Scientist: This site on the antibiotic biosynthesis monooxygenase from Phycisphaerales bacterium mixes hydrophobic side chains with charged helices and a proline-containing loop. How can a nanobody cover the greasy parts without stranding polar groups away from water?

The target is: MPAAFDFMAPSVSLHLRIRLAPGRRDDFFAFLREAIPFYESPGGIRIELLANSADDHRFIEVVHYATERAYELDQKRVSDDPTMKQFLARWRSFLAEPPIVETYRRHTT

The starting nanobody is: QVQLVESGGGLVQAGGSLRLSCAASGFAVIDALMAWYRQAPGKEREWVAAIVDEGGTTKYADSVKGRFTISRDNAKNTVYLQMNSLKPEDTAVYYCYVFRRLSYWGQGTQVTVSA

Predicted complex (target, then binder):
Amino acid sequence: MPAAFDFMAPSVSLHLRIRLAPGRRDDFFAFLREAIPFYESPGGIRIELLANSADDHRFIEVVHYATERAYELDQKRVSDDPTMKQFLARWRSFLAEPPIVETYRRHTT
Amino acid sequence: QVQLVESGGGLVQAGGSLRLSCAASGFAVIDALMAWYRQAPGKEREWVAAIVDEGGTTKYADSVKGRFTISRDNAKNTVYLQMNSLKPEDTAVYYCYVFRRLSYWGQGTQVTVSA
Repeated sequence: MPAAFDFMAPSVSLHLRIRLAPGRRDDFFAFLREAIPFYESPGGIRIELLANSADDHRFIEVVHYATERAYELDQKRVSDDPTMKQFLARWRSFLAEPPIVETYRRHTT
Repeated sequence: QVQLVESGGGLVQAGGSLRLSCAASGFAVIDALMAWYRQAPGKEREWVAAIVDEGGTTKYADSVKGRFTISRDNAKNTVYLQMNSLKPEDTAVYYCYVFRRLSYWGQGTQVTVSA
């Protein structure tokens, strides 16, 4: 509970900047409703979707990890879990072009 | 450790052809989105071609459609970009790119197309 509790201050955040293929918006949203529970199921992971104000096919999917360990375990799941691989393959099928990915870590000022 | 090593760049006359290779290690290319990007001097890096799924679905930027072909050899864990009918505006450093959850870039290979 405590690690999942602190998503206002995640240790690591992935920004997955995407453009959806024409006509795939509603299918993508339906897919995410199915996939996000699976993505978040180990705990310490929260996903949100940011919509671009000017282009309704551009989004940033943000993956927040409560701790560095949650991030490391998710990377291992990408490599080792057949179900995760299937979800990520489906996720990729909605894109018009490859995603642009940036990784951010919490920085205190 | 994810690594991408591009090769096959060089100098070619307009109208000519080149084939770029991207040897991947640390993951299986069939499990990933593999792509080529390019960056001309003074310009932003732009997407060129991708192979997006296990089934080998390909996608192309409009500027290269019909001239470039991306392909994948799963046994060699290598991705290729066949570039035909090259134009001077195709001159750029070409980068191999991989996405599974994180993304990684190769060091790039220079392609120069002379008039």

Colleague: The structures and outcomes here are a model's predictions, plausible but untested by experiment. Numbering is sequential along each chain, with no antibody scheme. Initially, binder residues including Leu33, Tyr37 and Trp47 surround target Pro98, while Phe99 in the binder's CDR3 loop lies against target Leu16, Trp91, Arg92, Pro99 and Val101.

Scientist: What does the substitution S103N do in CDR3?

Colleague: It ranks better and becomes the baseline. Binder Asn103 touches target Val101 as serine does, but its longer amide side chain also hydrogen-bonds to that residue's backbone. This probably outweighs the contact lost between binder Leu102 and target Tyr71.

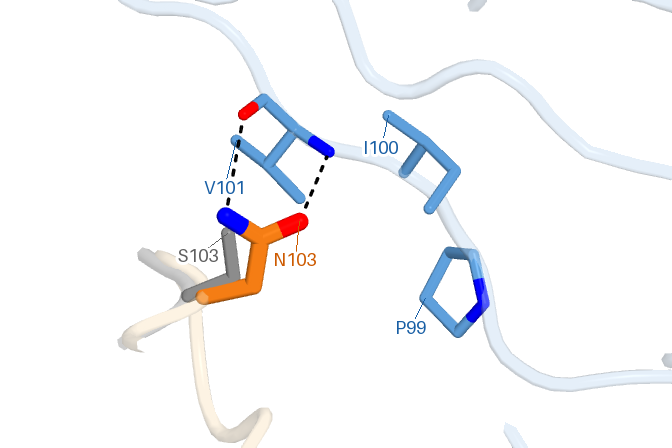
S103N beside target Pro99, Ile100 and Val101, with the old side chain gray, the new one orange and target residues blue. Throughout, dashed lines are the polar contacts of just the one model drawn; the text goes by what most predictions agree on, which may be fewer bonds.

Scientist: And D31Q, in CDR1?

Colleague: That ranks far worse, so the binder keeps Asp31. Glutamine makes a backbone hydrogen bond to target Arg92 but, being neutral, loses the salt bridge to target Lys85. This particular baseline seems to rely on that charge pair.

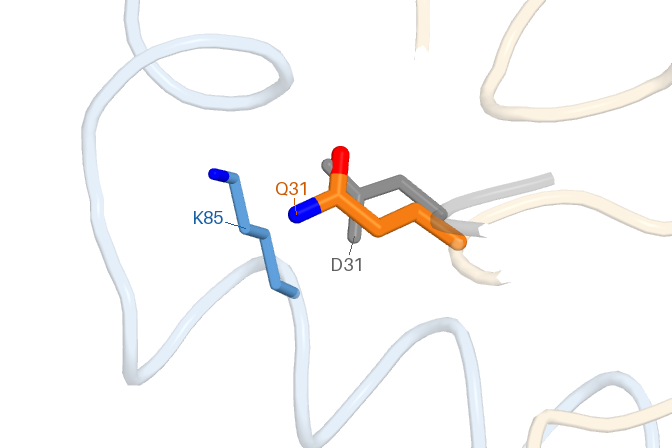
D31Q beside target Lys85.

Scientist: What about V52Y in CDR2 with R101L in CDR3?

Colleague: The pair is predicted to be beneficial, and both carry forward. Binder Val52 offers a backbone hydrogen bond to target Arg92; tyrosine rests against target Arg92 and Leu95 and hydrogen-bonds to the backbones of Leu95 and Glu97. Binder Leu101 still touches target Leu14 and Val78 but gives up arginine's salt bridge to Asp74. Neither substitution's share can be separated here.

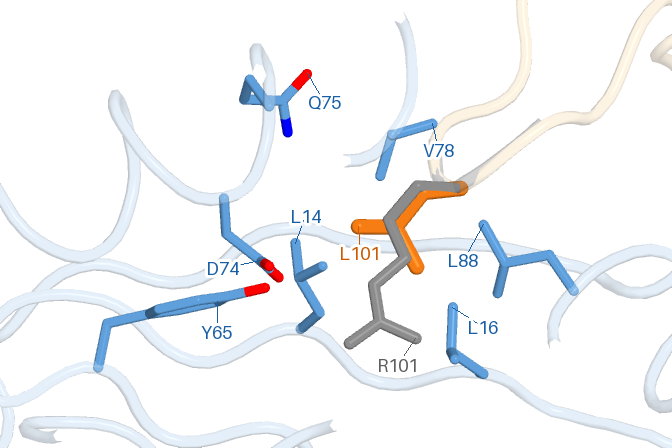
R101L among target Leu14, Asp74, Val78 and their neighbors.

Scientist: Suppose D31K, L33E and A35Y in CDR1 accompany R100W in CDR3.

Colleague: The set is computed to be highly unfavorable and is dropped. In the baseline, binder Asp31 pairs with target Lys85, binder Leu33 touches target Arg92 and Pro98, binder Ala35 grazes that proline, and binder Arg100 hydrogen-bonds to target Ser79. The variant cannot be placed reliably, so charge repulsion and crowding are only possibilities.

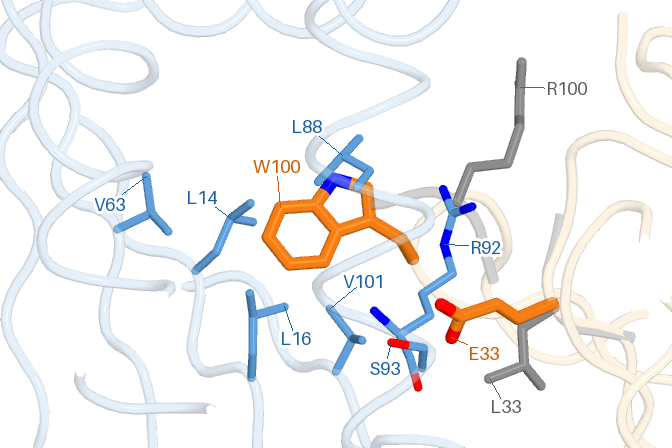
R100W and L33E, with the variant laid onto the earlier design's pose, near target Leu16, Leu88 and Arg92.

Scientist: How do A28T in CDR1 and L102N in CDR3 fare?

Colleague: They rank worse, and neither is kept. Binder position 28 has no stable target contact either way. Binder Leu102 lies against target Leu14 and Gln75, whereas asparagine hydrogen-bonds to target Tyr71 and Thr103. Some CDR2 contacts also disappear.

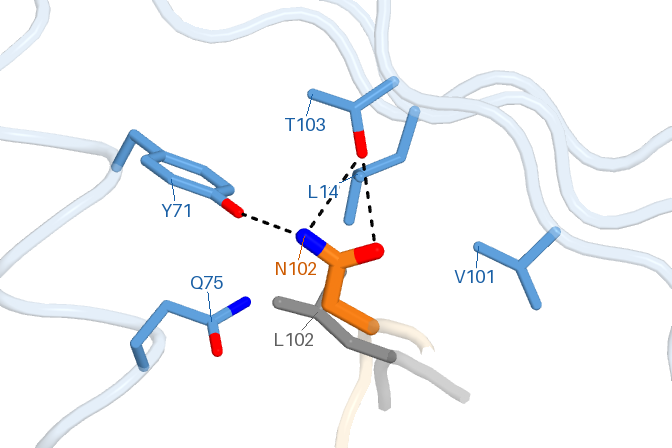
L102N near target Leu14, Tyr71, Gln75 and Thr103.

Scientist: And L102N alone?

Colleague: It too is computed to be unfavorable, leaving the baseline unchanged. The same hydrogen bonds replace leucine's packing, while binder Tyr52 loses its packing with target Leu95 and its bond to the Glu97 backbone. In this setting, the new bonds apparently fail to repay those losses.

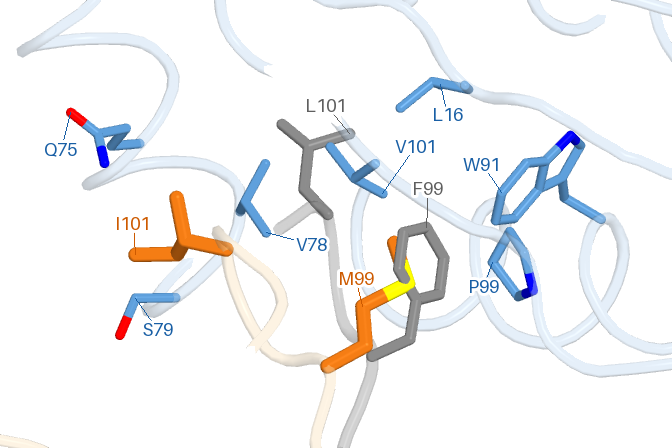
L102N alone, with target Leu14, Tyr71, Val101 and Thr103.

Scientist: What happens with D31Q, L101R, L102N and N103V together?

Colleague: This trial ranks better, and all four enter the baseline. Binder Arg101 regains the salt bridge to target Asp74 and lies along Val78, Met84 and Leu88, leaving Leu14. Binder Asn102 bonds to target Tyr71 and Thr103, binder Val103 maintains contact with target Val101, and binder Gln31 keeps the backbone bond to target Arg92 without the Lys85 bridge. Two substitutions predicted to be deleterious alone thus belong to a favorable set, suggesting that their effects depend on the surrounding sequence.

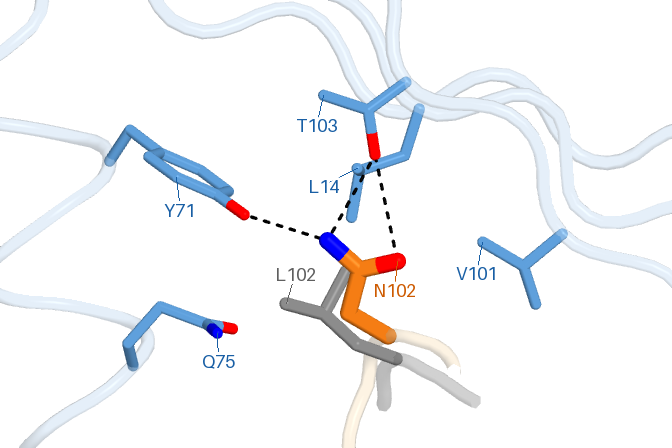
L102N near target Leu14, Tyr71, Gln75 and Thr103.

Scientist: Does that single out any member of the set?

Colleague: No. The restored charge pair is an appealing explanation, but no variant isolates it, so the credit belongs to the combination.

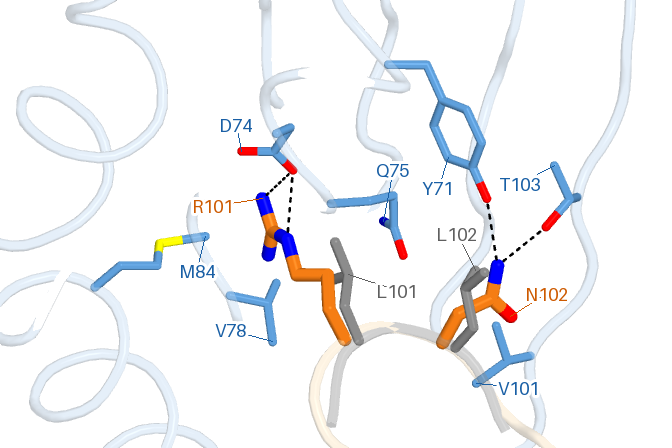
L101R and L102N with target Tyr71, Asp74, Val78, Met84 and Thr103.

Scientist: Returning to the baseline before those four substitutions, what of F99M with L101I in CDR3, the trial that precedes L102N alone?

Colleague: It ranks far worse and is discarded. Binder Phe99 normally fills the patch around target Leu16 and Trp91, while binder Leu101 meets target Leu14 and Val78. Losing the flat ring or moving the branch point could spoil the fit, but there is no dependable pose to tell from.

Scientist: From the current baseline, what do L33M and N102K do?

Colleague: They are predicted to be deleterious and are left out. Binder Met33 touches target Arg92 and Pro98 just as leucine does. Binder Lys102 only brushes target Tyr71 and Gln75, so losing asparagine's hydrogen bonds is a plausible cost, though methionine may contribute.

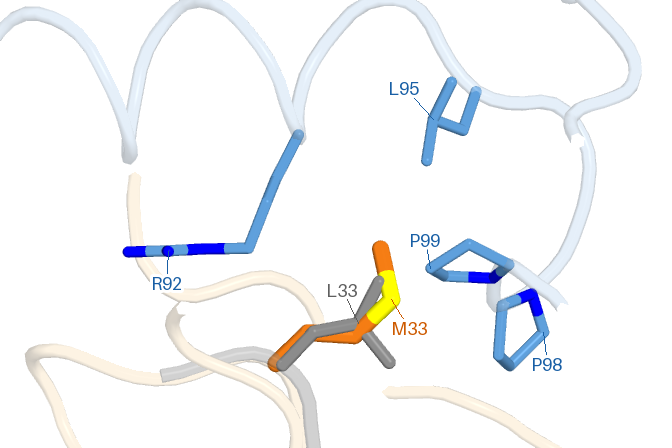
L33M beside target Arg92, Leu95, Pro98 and Pro99.

Scientist: And L33I with N102G?

Colleague: That pair ranks far worse, so the baseline stands. Isoleucine changes the shape presented to target Pro98, and glycine removes the amide that bonds to target Tyr71 and Thr103. The variant's placement is too uncertain to identify new contacts.

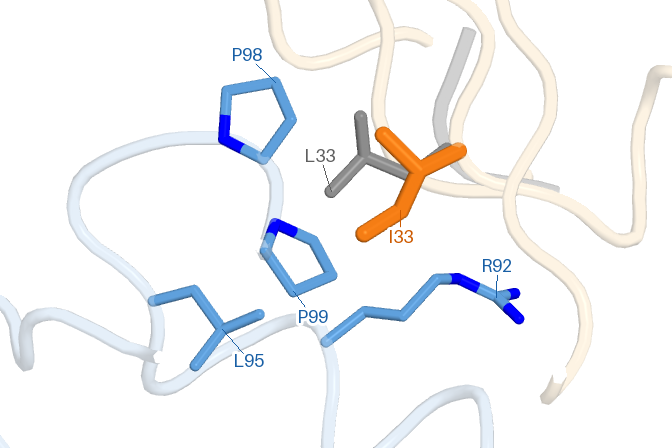
L33I near target Arg92, Leu95, Pro98 and Pro99.

Scientist: What about A28T in CDR1 with G55S in CDR2?

Colleague: Together they are computed to be favorable, and both are kept. Neither binder position touches the target consistently, before or after, so the contacts do not explain the gain.

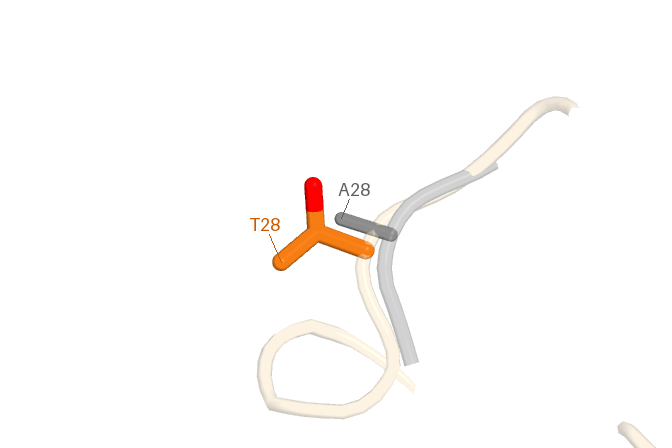
A28T, with no target residue close enough to draw.

Scientist: How does N102G do by itself?

Colleague: It ranks worse, and binder Asn102 stays. Glycine loses the hydrogen bond to target Tyr71 and merely grazes Gln75. The missing bond, and perhaps a floppier loop, could account for that.

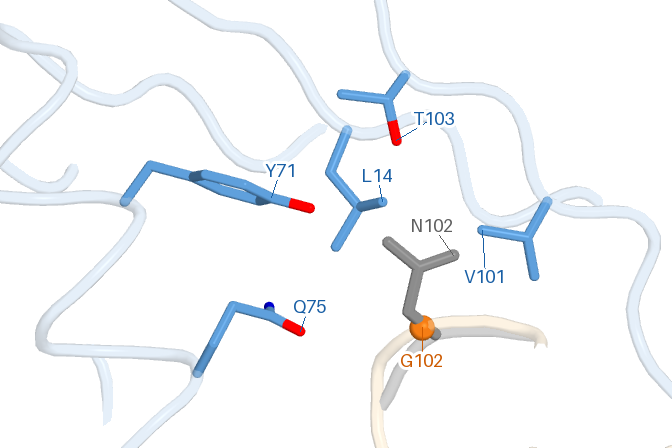
N102G near target Tyr71, Gln75 and Thr103.

Scientist: Consider A32D in CDR1 along with Y52D, D53Q and N102T.

Colleague: The combination is predicted to be strongly deleterious and is set aside. Binder Asp32 and Asp52 both form salt bridges to target Arg92, which binder Ala32 hardly reaches. However, the tyrosine's bonds to the target loop vanish, binder Gln53 loses aspartate's contacts with target Ala89 and Arg92, and binder Thr102 makes no bond to target Tyr71. Extra charge pairs apparently cannot make up for all this.

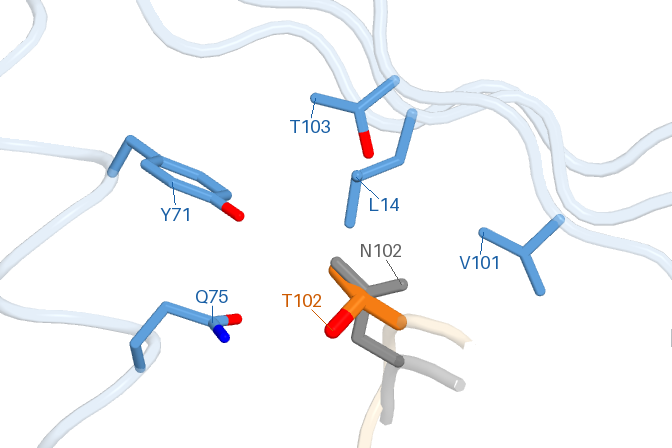
N102T among target Leu14, Tyr71, Gln75, Val101 and Thr103.

Scientist: What comes of Y52N with N102G?

Colleague: It ranks far worse and is not adopted. No trustworthy pose emerges. Binder Asn52 probably lacks the reach and surface that tyrosine brings to target Arg92, Leu95 and Glu97, while glycine again removes the partner for target Tyr71.

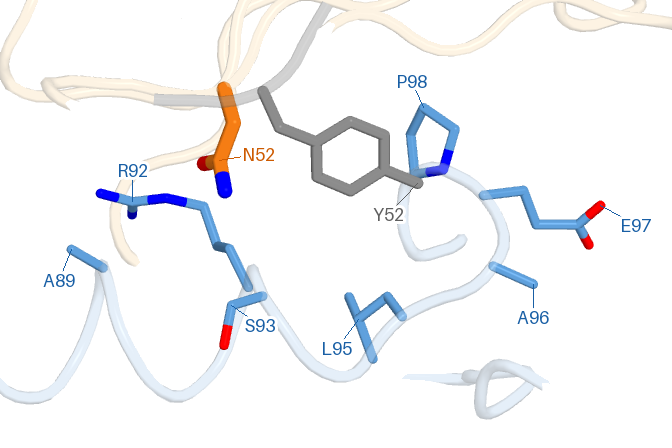
Y52N beside target Arg92, Leu95 and Glu97.

Scientist: And Y52I with F99Y?

Colleague: These are computed to be very unfavorable, so the baseline holds. Binder Ile52 makes only a backbone bond to target Arg92, and neighboring CDR2 contacts fall away. Binder Tyr99 keeps most of phenylalanine's contacts but loses target Arg92. Its hydroxyl may also suit the hydrophobic patch poorly, although the two effects cannot be separated.

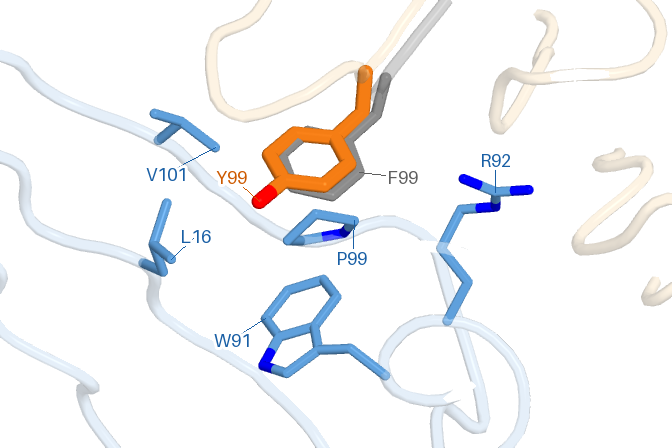
F99Y with target Leu16, Trp91, Arg92, Pro99 and Val101.

Scientist: How about A32I with F99W?

Colleague: That ranks far worse as well, and neither is retained. Binder Ile32, like alanine, only skims target Arg92. Binder Trp99 gains target Leu88 but loses Leu16 and Val101, and binder Tyr52 loses its bonds to the target backbone. The larger ring may shift the interface.

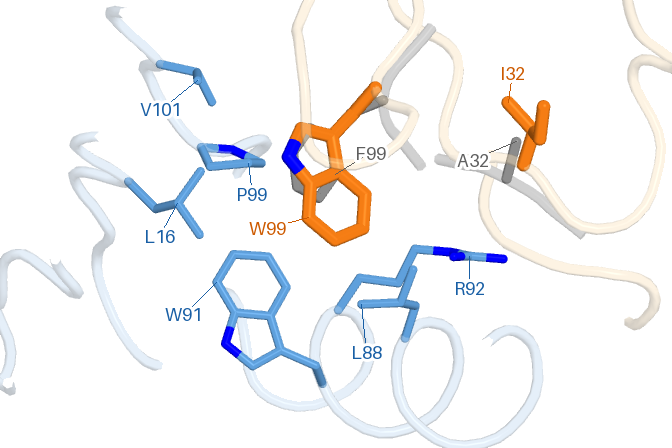
F99W and A32I near target Leu16, Leu88, Trp91 and Arg92.

Scientist: Which design is best overall?

Colleague: The one carrying A28T, D31Q, V52Y, G55S, L102N and S103V, which ranks far better than the start and has a confidently predicted interface.

Its sequence is: QVQLVESGGGLVQAGGSLRLSCAASGFTVIQALMAWYRQAPGKEREWVAAIYDESGTTKYADSVKGRFTISRDNAKNTVYLQMNSLKPEDTAVYYCYVFRRNVYWGQGTQVTVSA

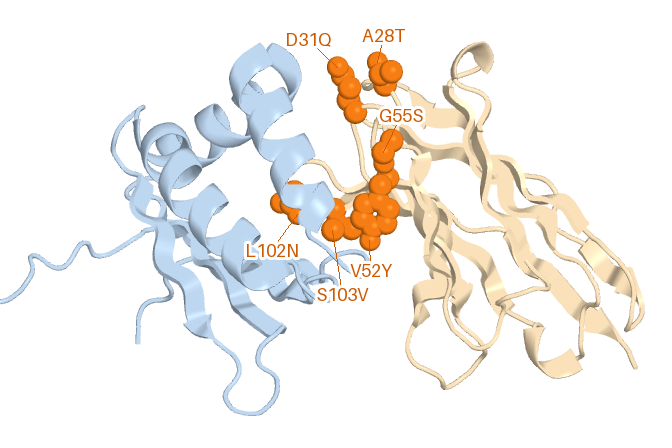
The whole final complex, with the target pale blue, the binder pale orange and side chains that differ from the start as orange spheres.

Scientist: So what does this target want from a binder?

Colleague: The predictions favor two aromatic anchors: binder Phe99 in the patch around target Leu16 and Trp91, and binder Tyr52 bonding to the target backbone at Leu95 and Glu97. Binder Leu33, Tyr37, Trp47 and Tyr97 supply a hydrophobic surround for target Pro98. The favored polar arrangement pairs binder Asp53 with target Arg92, binder Arg100 with target Ser79, and binder Arg101 with target Asp74. Binder Asn102, bonding to target Tyr71, is favored in the company of binder Gln31, Arg101 and Val103, so those are best judged together. The predictions discourage glycine at binder position 102, and every tested combination that replaces binder Leu33, Tyr52 or Phe99, even with a similar side chain.